# Mutating a minibinder against the ribonuclease VapC

The target is the bacterial ribonuclease VapC: MALVIDTGVLYAAMDRSDSAHVACRALLEASTEALVIPSAILPEVDYFVSRHLGPGAMVSLLRDIRRGVFRVENLEPADYPRVEEVIDRYADSDVGFVDAAVLAVVERLGEVKVATLDRRHFSMLRPRHCEALTLLP

The starting minibinder is: MIPDEELSPEERRQRRRDQRHLASLNYQIEALQKGLPLLRAKVVAAYNAGEEPQVSEADDEDGGPEGFTVVIARRLNRILEAQEYLQRLLQ

In silico complex, binder last:
Amino acid sequence: MALVIDTGVLYAAMDRSDSAHVACRALLEASTEALVIPSAILPEVDYFVSRHLGPGAMVSLLRDIRRGVFRVENLEPADYPRVEEVIDRYADSDVGFVDAAVLAVVERLGEVKVATLDRRHFSMLRPRHCEALTLLP
Amino acid sequence: MIPDEELSPEERRQRRRDQRHLASLNYQIEALQKGLPLLRAKVVAAYNAGEEPQVSEADDEDGGPEGFTVVIARRLNRILEAQEYLQRLLQ
């Protein structure tokens, strides 16, 4: 039982000036599922937090990871054929490595939902194990 | 507890989901004992007293100014509620 978290939701939950801040924090508060960060999003998160929130924000996130607030989920060797397929299938829609990696993790964990603000990309993705992902918040 | 052979296929799948959910809740509680033992203790004490946890970002000495301390505490309260429910359901 996991809530897989994409870059946009995690960043918005960290940035009080983000228009989605309140909704994203409420989502994380309300869930009783493990809060799962695909490791593939971490360079994107670092880019945005370092630029907009100052030098301590990424360190604070890493401390929360170390202390068990979030579980980091790495890609496994078996995920890479799926990542390749997704990038190739959706090449015309600008679906890149990070979106494909998030989808692969969601599929491997058997989840039917994902925490993302990128409704454009995630609404078009066709998961293998269900008809469509529920996008939260 | 009703034996598995007396459940429908849908009921057996739901029981397995509930069992996995309870295992996830237990794991999360244990992880917070290792990583944030004082925050965990404060929230558990409030829960056992039937009170809402009174926490602020200041309760985490290592946290940043807009950290997840309040989020964690409110989640843990909901996790404790769900754990209690599932423990009773699966007895």

All structures and changes in binding described here are computer predictions, not laboratory measurements.

1. Is E66Y/V71A predicted to enhance affinity, reduce it or leave it unchanged? It is predicted to reduce it. In a binder loop, E66 forms a salt bridge with the target's R16, while Y66 instead lies against target L53 and A57 and hydrogen-bonds to the L53 backbone. In binder helix 3, V71 rests on target R25, L28 and E29, but the smaller alanine reaches only E29. The salt bridge from binder E57 to target R25 also disappears. Either mutation could be responsible, and the starting design remains the parent sequence.

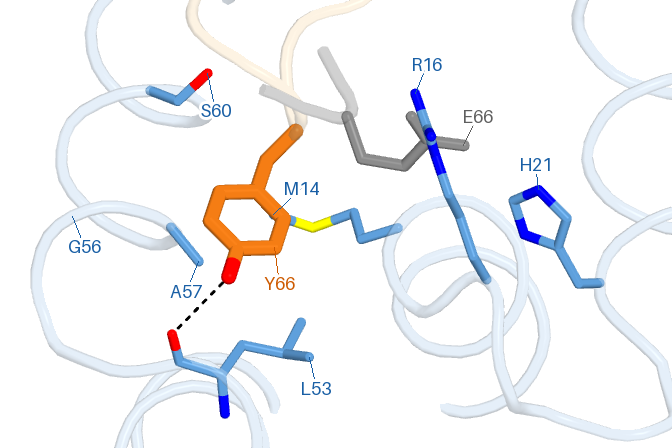
E66Y near target R16, L53 and A57, with the old side chain in gray, the new one in orange and target residues in blue. In every panel, a dashed line is a polar contact in that particular model; the text goes by what most predictions agree on, which may be fewer bonds.

2. Would D62N/F68V count as an affinity-maturing change? No, predicted affinity erodes sharply, and no reliable bound structure emerges. In the parent sequence, loop residue D62 hydrogen-bonds through its backbone to target R63, and F68 in helix 3 nestles among target A13, M14, R25 and F70. Valine may be too small for this largely hydrophobic patch, though the lost charge at 62 could also matter.

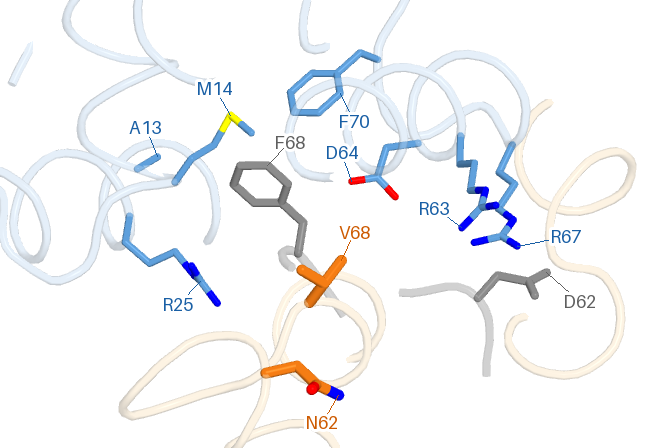
F68V and D62N with target A13, M14, R63, R67 and F70.

3. Following R20F/R78E, how does the candidate compare with the parent sequence? It is predicted to bind far worse, with no dependable placement on the target. R20 in binder helix 1 only grazes target M1, and R78 in helix 3 leans on target A30. A negative charge near the target's E29 could be unfavorable, but these modest contacts do not explain so large a drop.

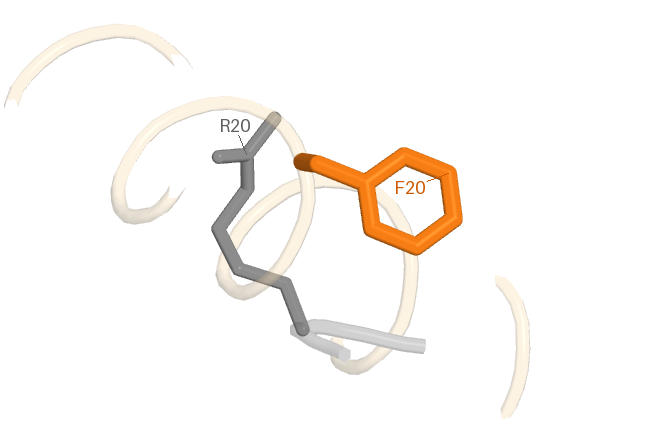
R20F overlaid on the parent's pose, with no target residue close enough to be drawn.

4. Does Q28R/E66M compromise binding? Yes, severely in the prediction, which leaves the binder's position uncertain. Q28 in binder helix 1 hydrogen-bonds to the backbone of target T32 and touches A34, an arrangement that the longer, charged arginine may not reproduce. Methionine at 66 cannot form the salt bridge with target R16, but the two effects cannot be separated.

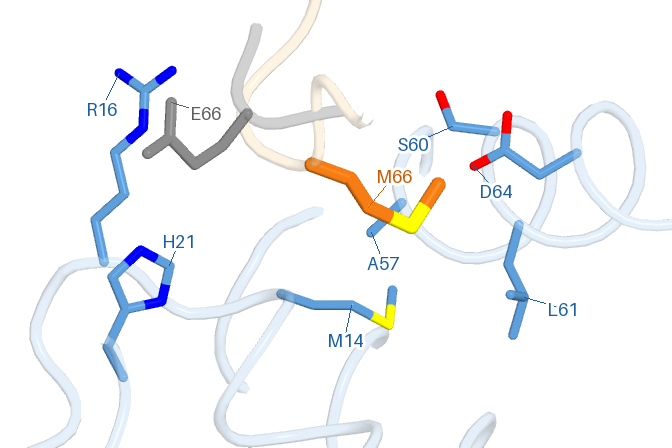
E66M with target M14, R16, A57 and L61.

5. Would D60E/R75M hurt the binder's grip on the target? Yes, the modelled grip weakens greatly, and no convincing complex forms. R75 in binder helix 3 hydrogen-bonds to the backbone of target L28, S31 and E33, which a methionine side chain cannot do. Loop residue D60 pairs with target R67 but also sits near the like-charged D64, so lengthening it could contribute.

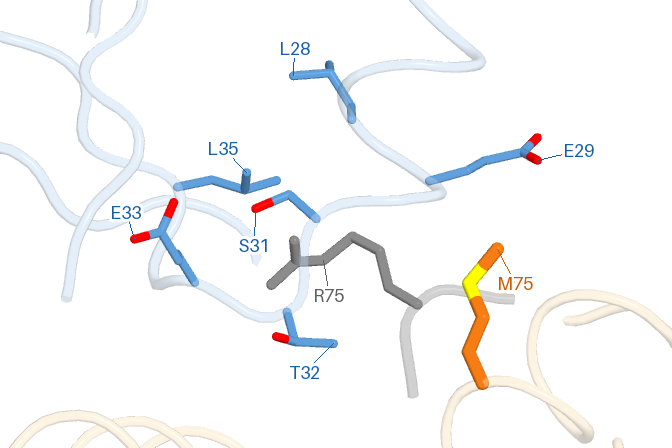
R75M overlaid on the parent's pose beside target L28, S31, E33 and L35.

6. Is binding better after Q28S/V71N, or not? It is not: predicted binding is much worse, and the arrangement of the pair is unresolved. Serine may be too short to reach the target's T32 backbone as Q28 does. Asparagine puts a polar group where V71 offers a nonpolar surface to the target helix carrying R25, L28 and E29.

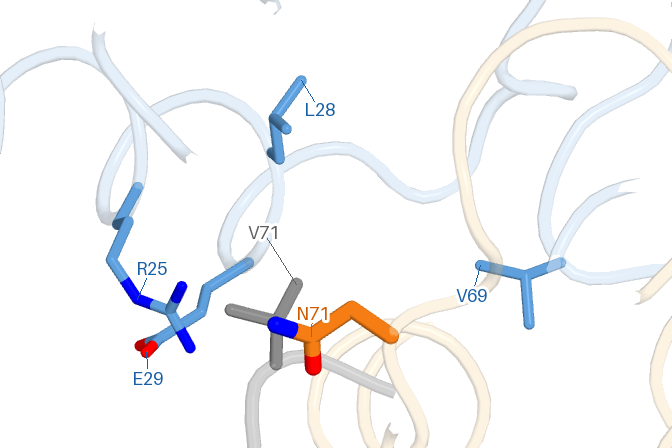
V71N overlaid on the parent's pose beside target R25, L28 and E29.

7. Should I72R/R78A be classed as affinity-enhancing, affinity-reducing or neutral? It is predicted to be strongly affinity-reducing, without a trustworthy binding mode. Both positions lie in binder helix 3, where I72 touches target V69 and R78 touches target A30. A long, charged arginine may fit poorly beside V69, while alanine probably falls short of A30.

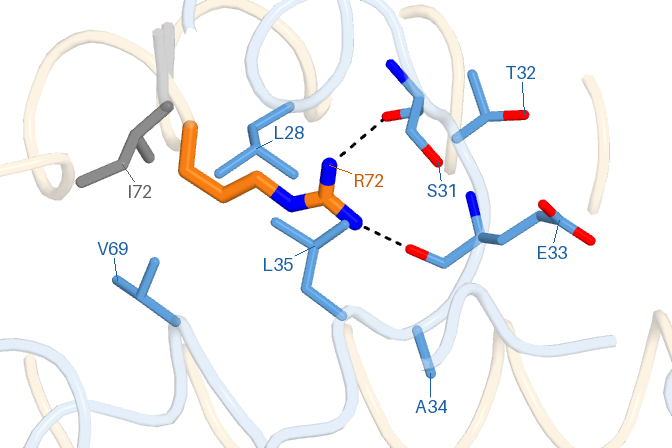
I72R with target L28, L35 and V69.

8. Would D60E/R75H mature the binder's affinity? No, computed affinity falls steeply, and the binder finds no clear seat. Histidine is shorter than arginine and mostly uncharged, so it may miss the target backbone around S31 and E33. Because D60E is also present in candidate 5, that shared mutation could equally explain both results.

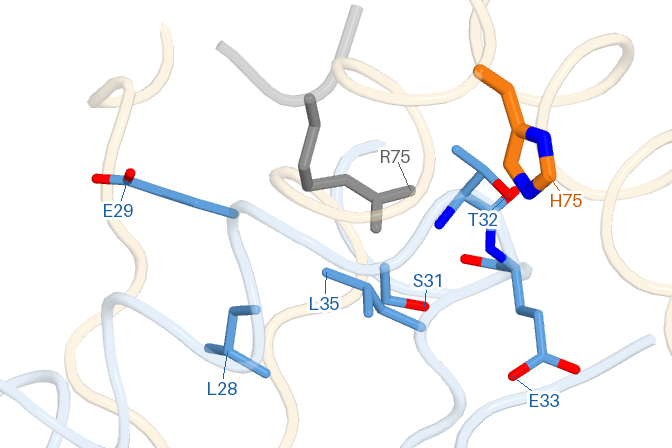
R75H overlaid on the parent's pose beside target L28, S31, E33 and L35.

9. With E66D/F68Y, how does binding compare with that of the parent sequence? It is predicted to be far worse, and the modelled complex is unreliable. Aspartate keeps the charge that binder E66 presents to target R16, with less reach. Tyrosine keeps the ring of F68 but adds a hydroxyl, which may be hard to accommodate among target A13, M14 and F70.

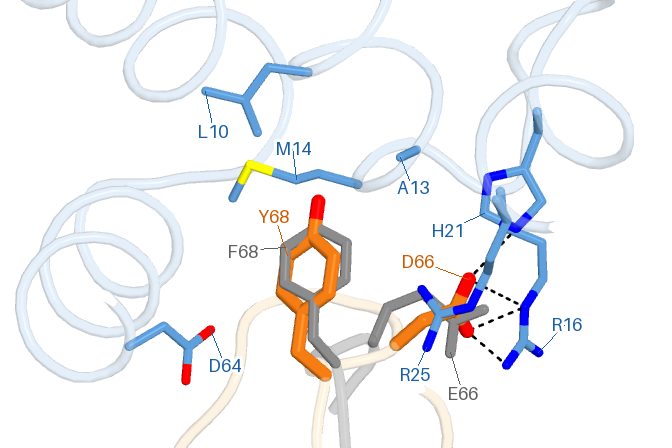
F68Y and E66D with target A13, M14, R16 and R25.

10. Is binding compromised by Q28R/I79L? Yes, the prediction shows a large loss and no settled placement. Binder Q28 and I79 both meet target T32, from helices 1 and 3 respectively. Leucine preserves hydrophobicity but changes the branching. Q28R also appears in candidate 4, which makes it a suspect, though it is never tested alone.

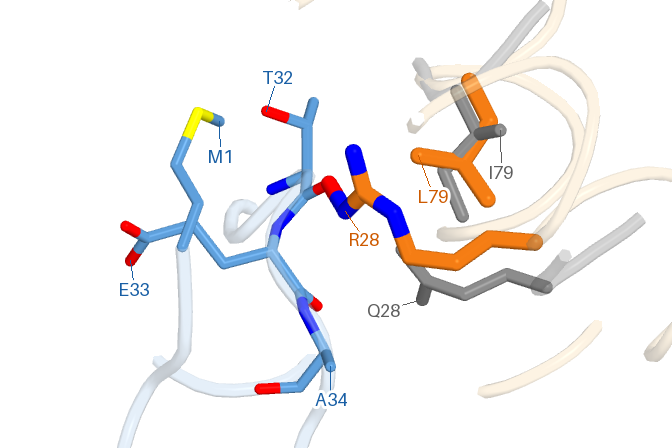
Q28R and I79L with target T32, E33 and A34.

11. Would G63D/E66D loosen the binder's grip? No, binding is expected to hold about steady, and the parent sequence is retained. Binder loop position 63 merely brushes target S60 as either residue. D66 keeps the salt bridge to target R16 and adds contact with M14, while binder D62 now touches target R67. This tolerance of E66D points toward F68Y as the problem in candidate 9, unless G63D compensates here.

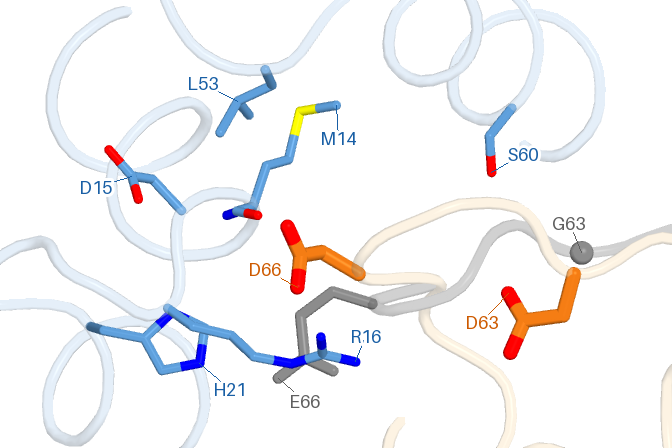
E66D and G63D with target M14, R16 and S60.

12. Does F68K/R78N make binding better, or not? It makes predicted binding far worse, with no credible docked arrangement. Lysine replaces the binder's aromatic ring with a positive charge, probably a poor match for target M14 and F70 and the neighboring R25. Asparagine at 78 may also lose the contact with target A30.

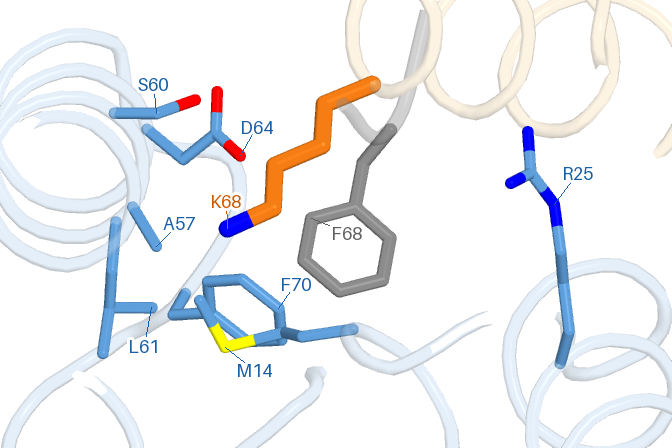
F68K with target M14, R25 and F70.

13. Does F68E/R74H enhance affinity, reduce it or have no effect? It greatly reduces computed affinity and leaves the binding mode in doubt. R74 in binder helix 3 forms a salt bridge with target E29 that histidine is unlikely to maintain. Glutamate at 68 brings a charge to the hydrophobic patch. Every replacement of F68 accompanies a large loss, suggesting that phenylalanine suits this site, although each comes with a second mutation.

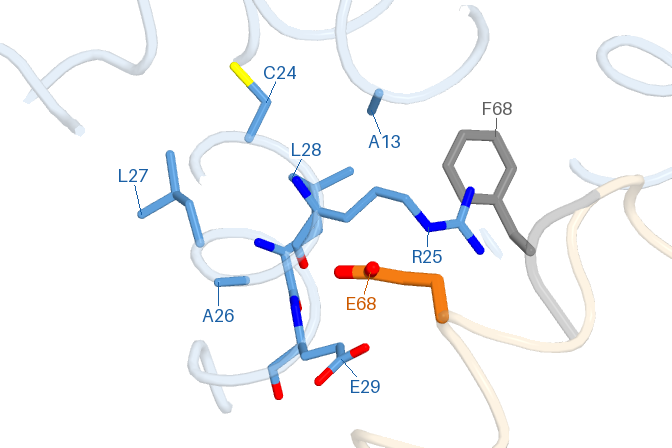
F68E overlaid on the parent's pose beside target A13, R25 and L28.

14. Is D62N/G67L an affinity-maturing pair? No, predicted affinity drops heavily, and the binder cannot be placed with confidence. Binder G67, just before helix 3, hydrogen-bonds through its backbone to target R25. Leucine could crowd that approach or disfavor a turn that glycine allows. D62N, shared with candidate 2, is another possible cause.

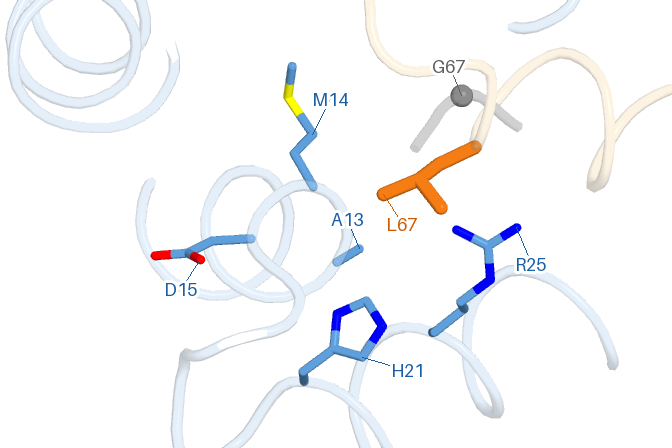
G67L with target A13, M14 and R25.

15. Following L36K/I72T, how does the candidate compare with the parent sequence? It is predicted to bind better. Binder loop residue L36 only rests against target R67, whereas K36 keeps that contact, reaches V69 and forms a salt bridge with D64. T72 has less contact with target V69 than isoleucine does, but binder L32 now meets V69 and F68 reaches target L10. Binder D60 loses its salt bridge to target R67. The lysine's charge pairing plausibly drives the gain, though neither mutation is isolated. This candidate becomes the parent sequence.

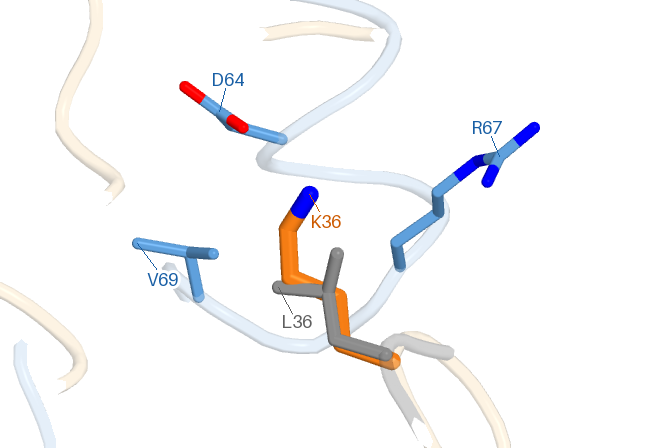
L36K with target D64, R67 and V69.

16. Does H21W/Q28H compromise binding relative to the new parent sequence? Yes, predicted binding is worse. In binder helix 1, position 21 touches target M1 as either residue. H28 gives up the glutamine's hydrogen bond to the target's T32 backbone, instead bonding to the A34 backbone and touching E33. Binder L32 also leaves target V69. The T32 bond may be the more useful one, consistent with the other Q28 candidates, though the bulky tryptophan could contribute.

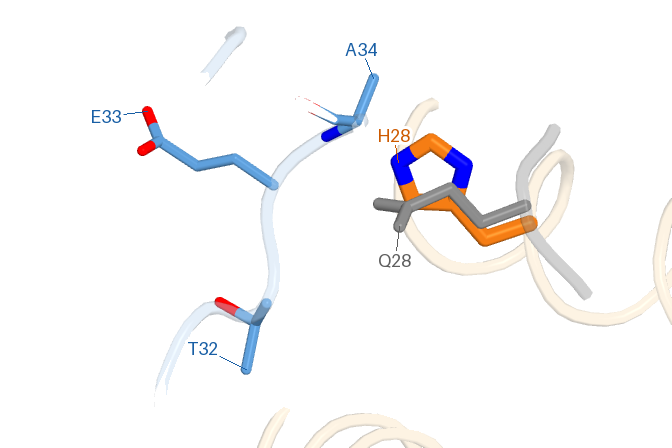
Q28H with target T32, E33 and A34.

17. Would K36P/E66A hurt the binder's grip? Yes, it is expected to weaken considerably. P36 makes no lasting contact with the target, so the lysine's links to D64, R67 and V69 vanish. In this parent sequence, E66 lies against target M14, L53 and A57, and alanine loses L53. New backbone hydrogen bonds from binder D62 and F68 to target R63 and D64 apparently do not compensate.

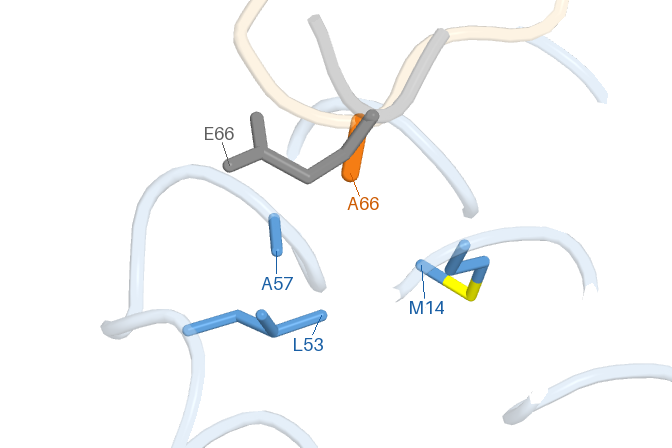
E66A with target M14, L53 and A57.

18. Is binding better after E66H/R75K, or not? Yes, it is predicted to be better. Binder H66 stays against target L53 and A57 and adds a hydrogen bond to the M14 backbone. K75 keeps the hydrogen bonds to the target's S31 and E33 backbone and the contacts with E29 and L35. It lets go of target L28, which binder F68 now touches, while binder L32 loses target V69. Unlike methionine or histidine, lysine preserves a long, positively charged donor at 75, which may explain why it fits. Credit cannot be divided between the mutations, and both are carried forward.

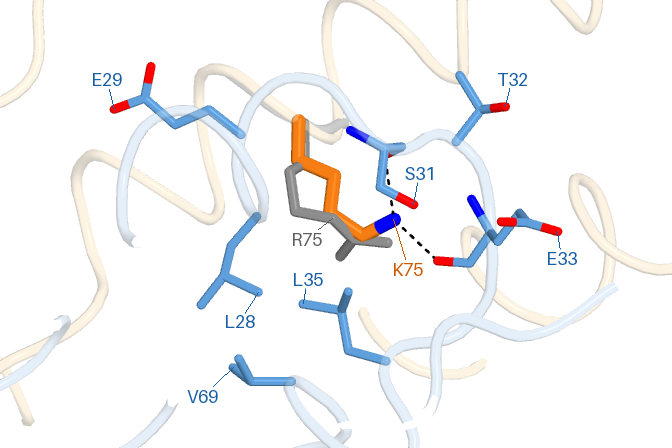
R75K with target L28, E29, S31, E33 and L35.

The best design overall is candidate 18, which carries L36K/E66H/I72T/R75K and is predicted to bind far better than the starting design, with a confidently modelled interface.

Its sequence is: MIPDEELSPEERRQRRRDQRHLASLNYQIEALQKGKPLLRAKVVAAYNAGEEPQVSEADDEDGGPHGFTVVTARKLNRILEAQEYLQRLLQ

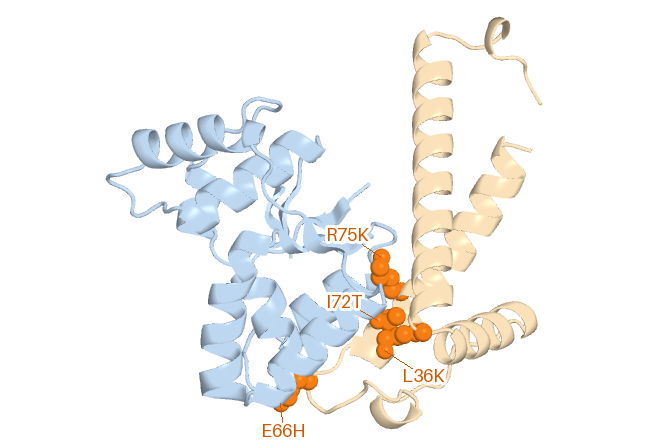
The final complex, with the target in pale blue, the binder in pale orange and side chains that differ from the start as orange spheres.

The predictions favor a binder whose helix 3 places phenylalanine at 68 against target L10, A13, M14, L28 and F70, with nonpolar V71 alongside. They favor positive residues at 74, to pair with target E29, and at 75, to donate hydrogen bonds to the target's S31 and E33 backbone. Binder R78 covers target A30, while H21, L25, Q28 and I79 gather around target T32, with glutamine bonding to its backbone.

In the binder's loops, the favored design has lysine at 36 facing target D64, acidic E57 and D62 facing target R25 and R67, histidine at 66 reaching the target's M14 backbone, and glycine at 67. A salt bridge to target R16 appears dispensable.

The predictions argue against replacing F68, even with tyrosine, and against changing Q28, V71 or R78. They also disfavor proline at 36, bulk at 67, arginine at 72, D60E, D62N and removing the positive charge at 74 or 75. Because all mutations come in pairs, these preferences for individual positions remain inferences.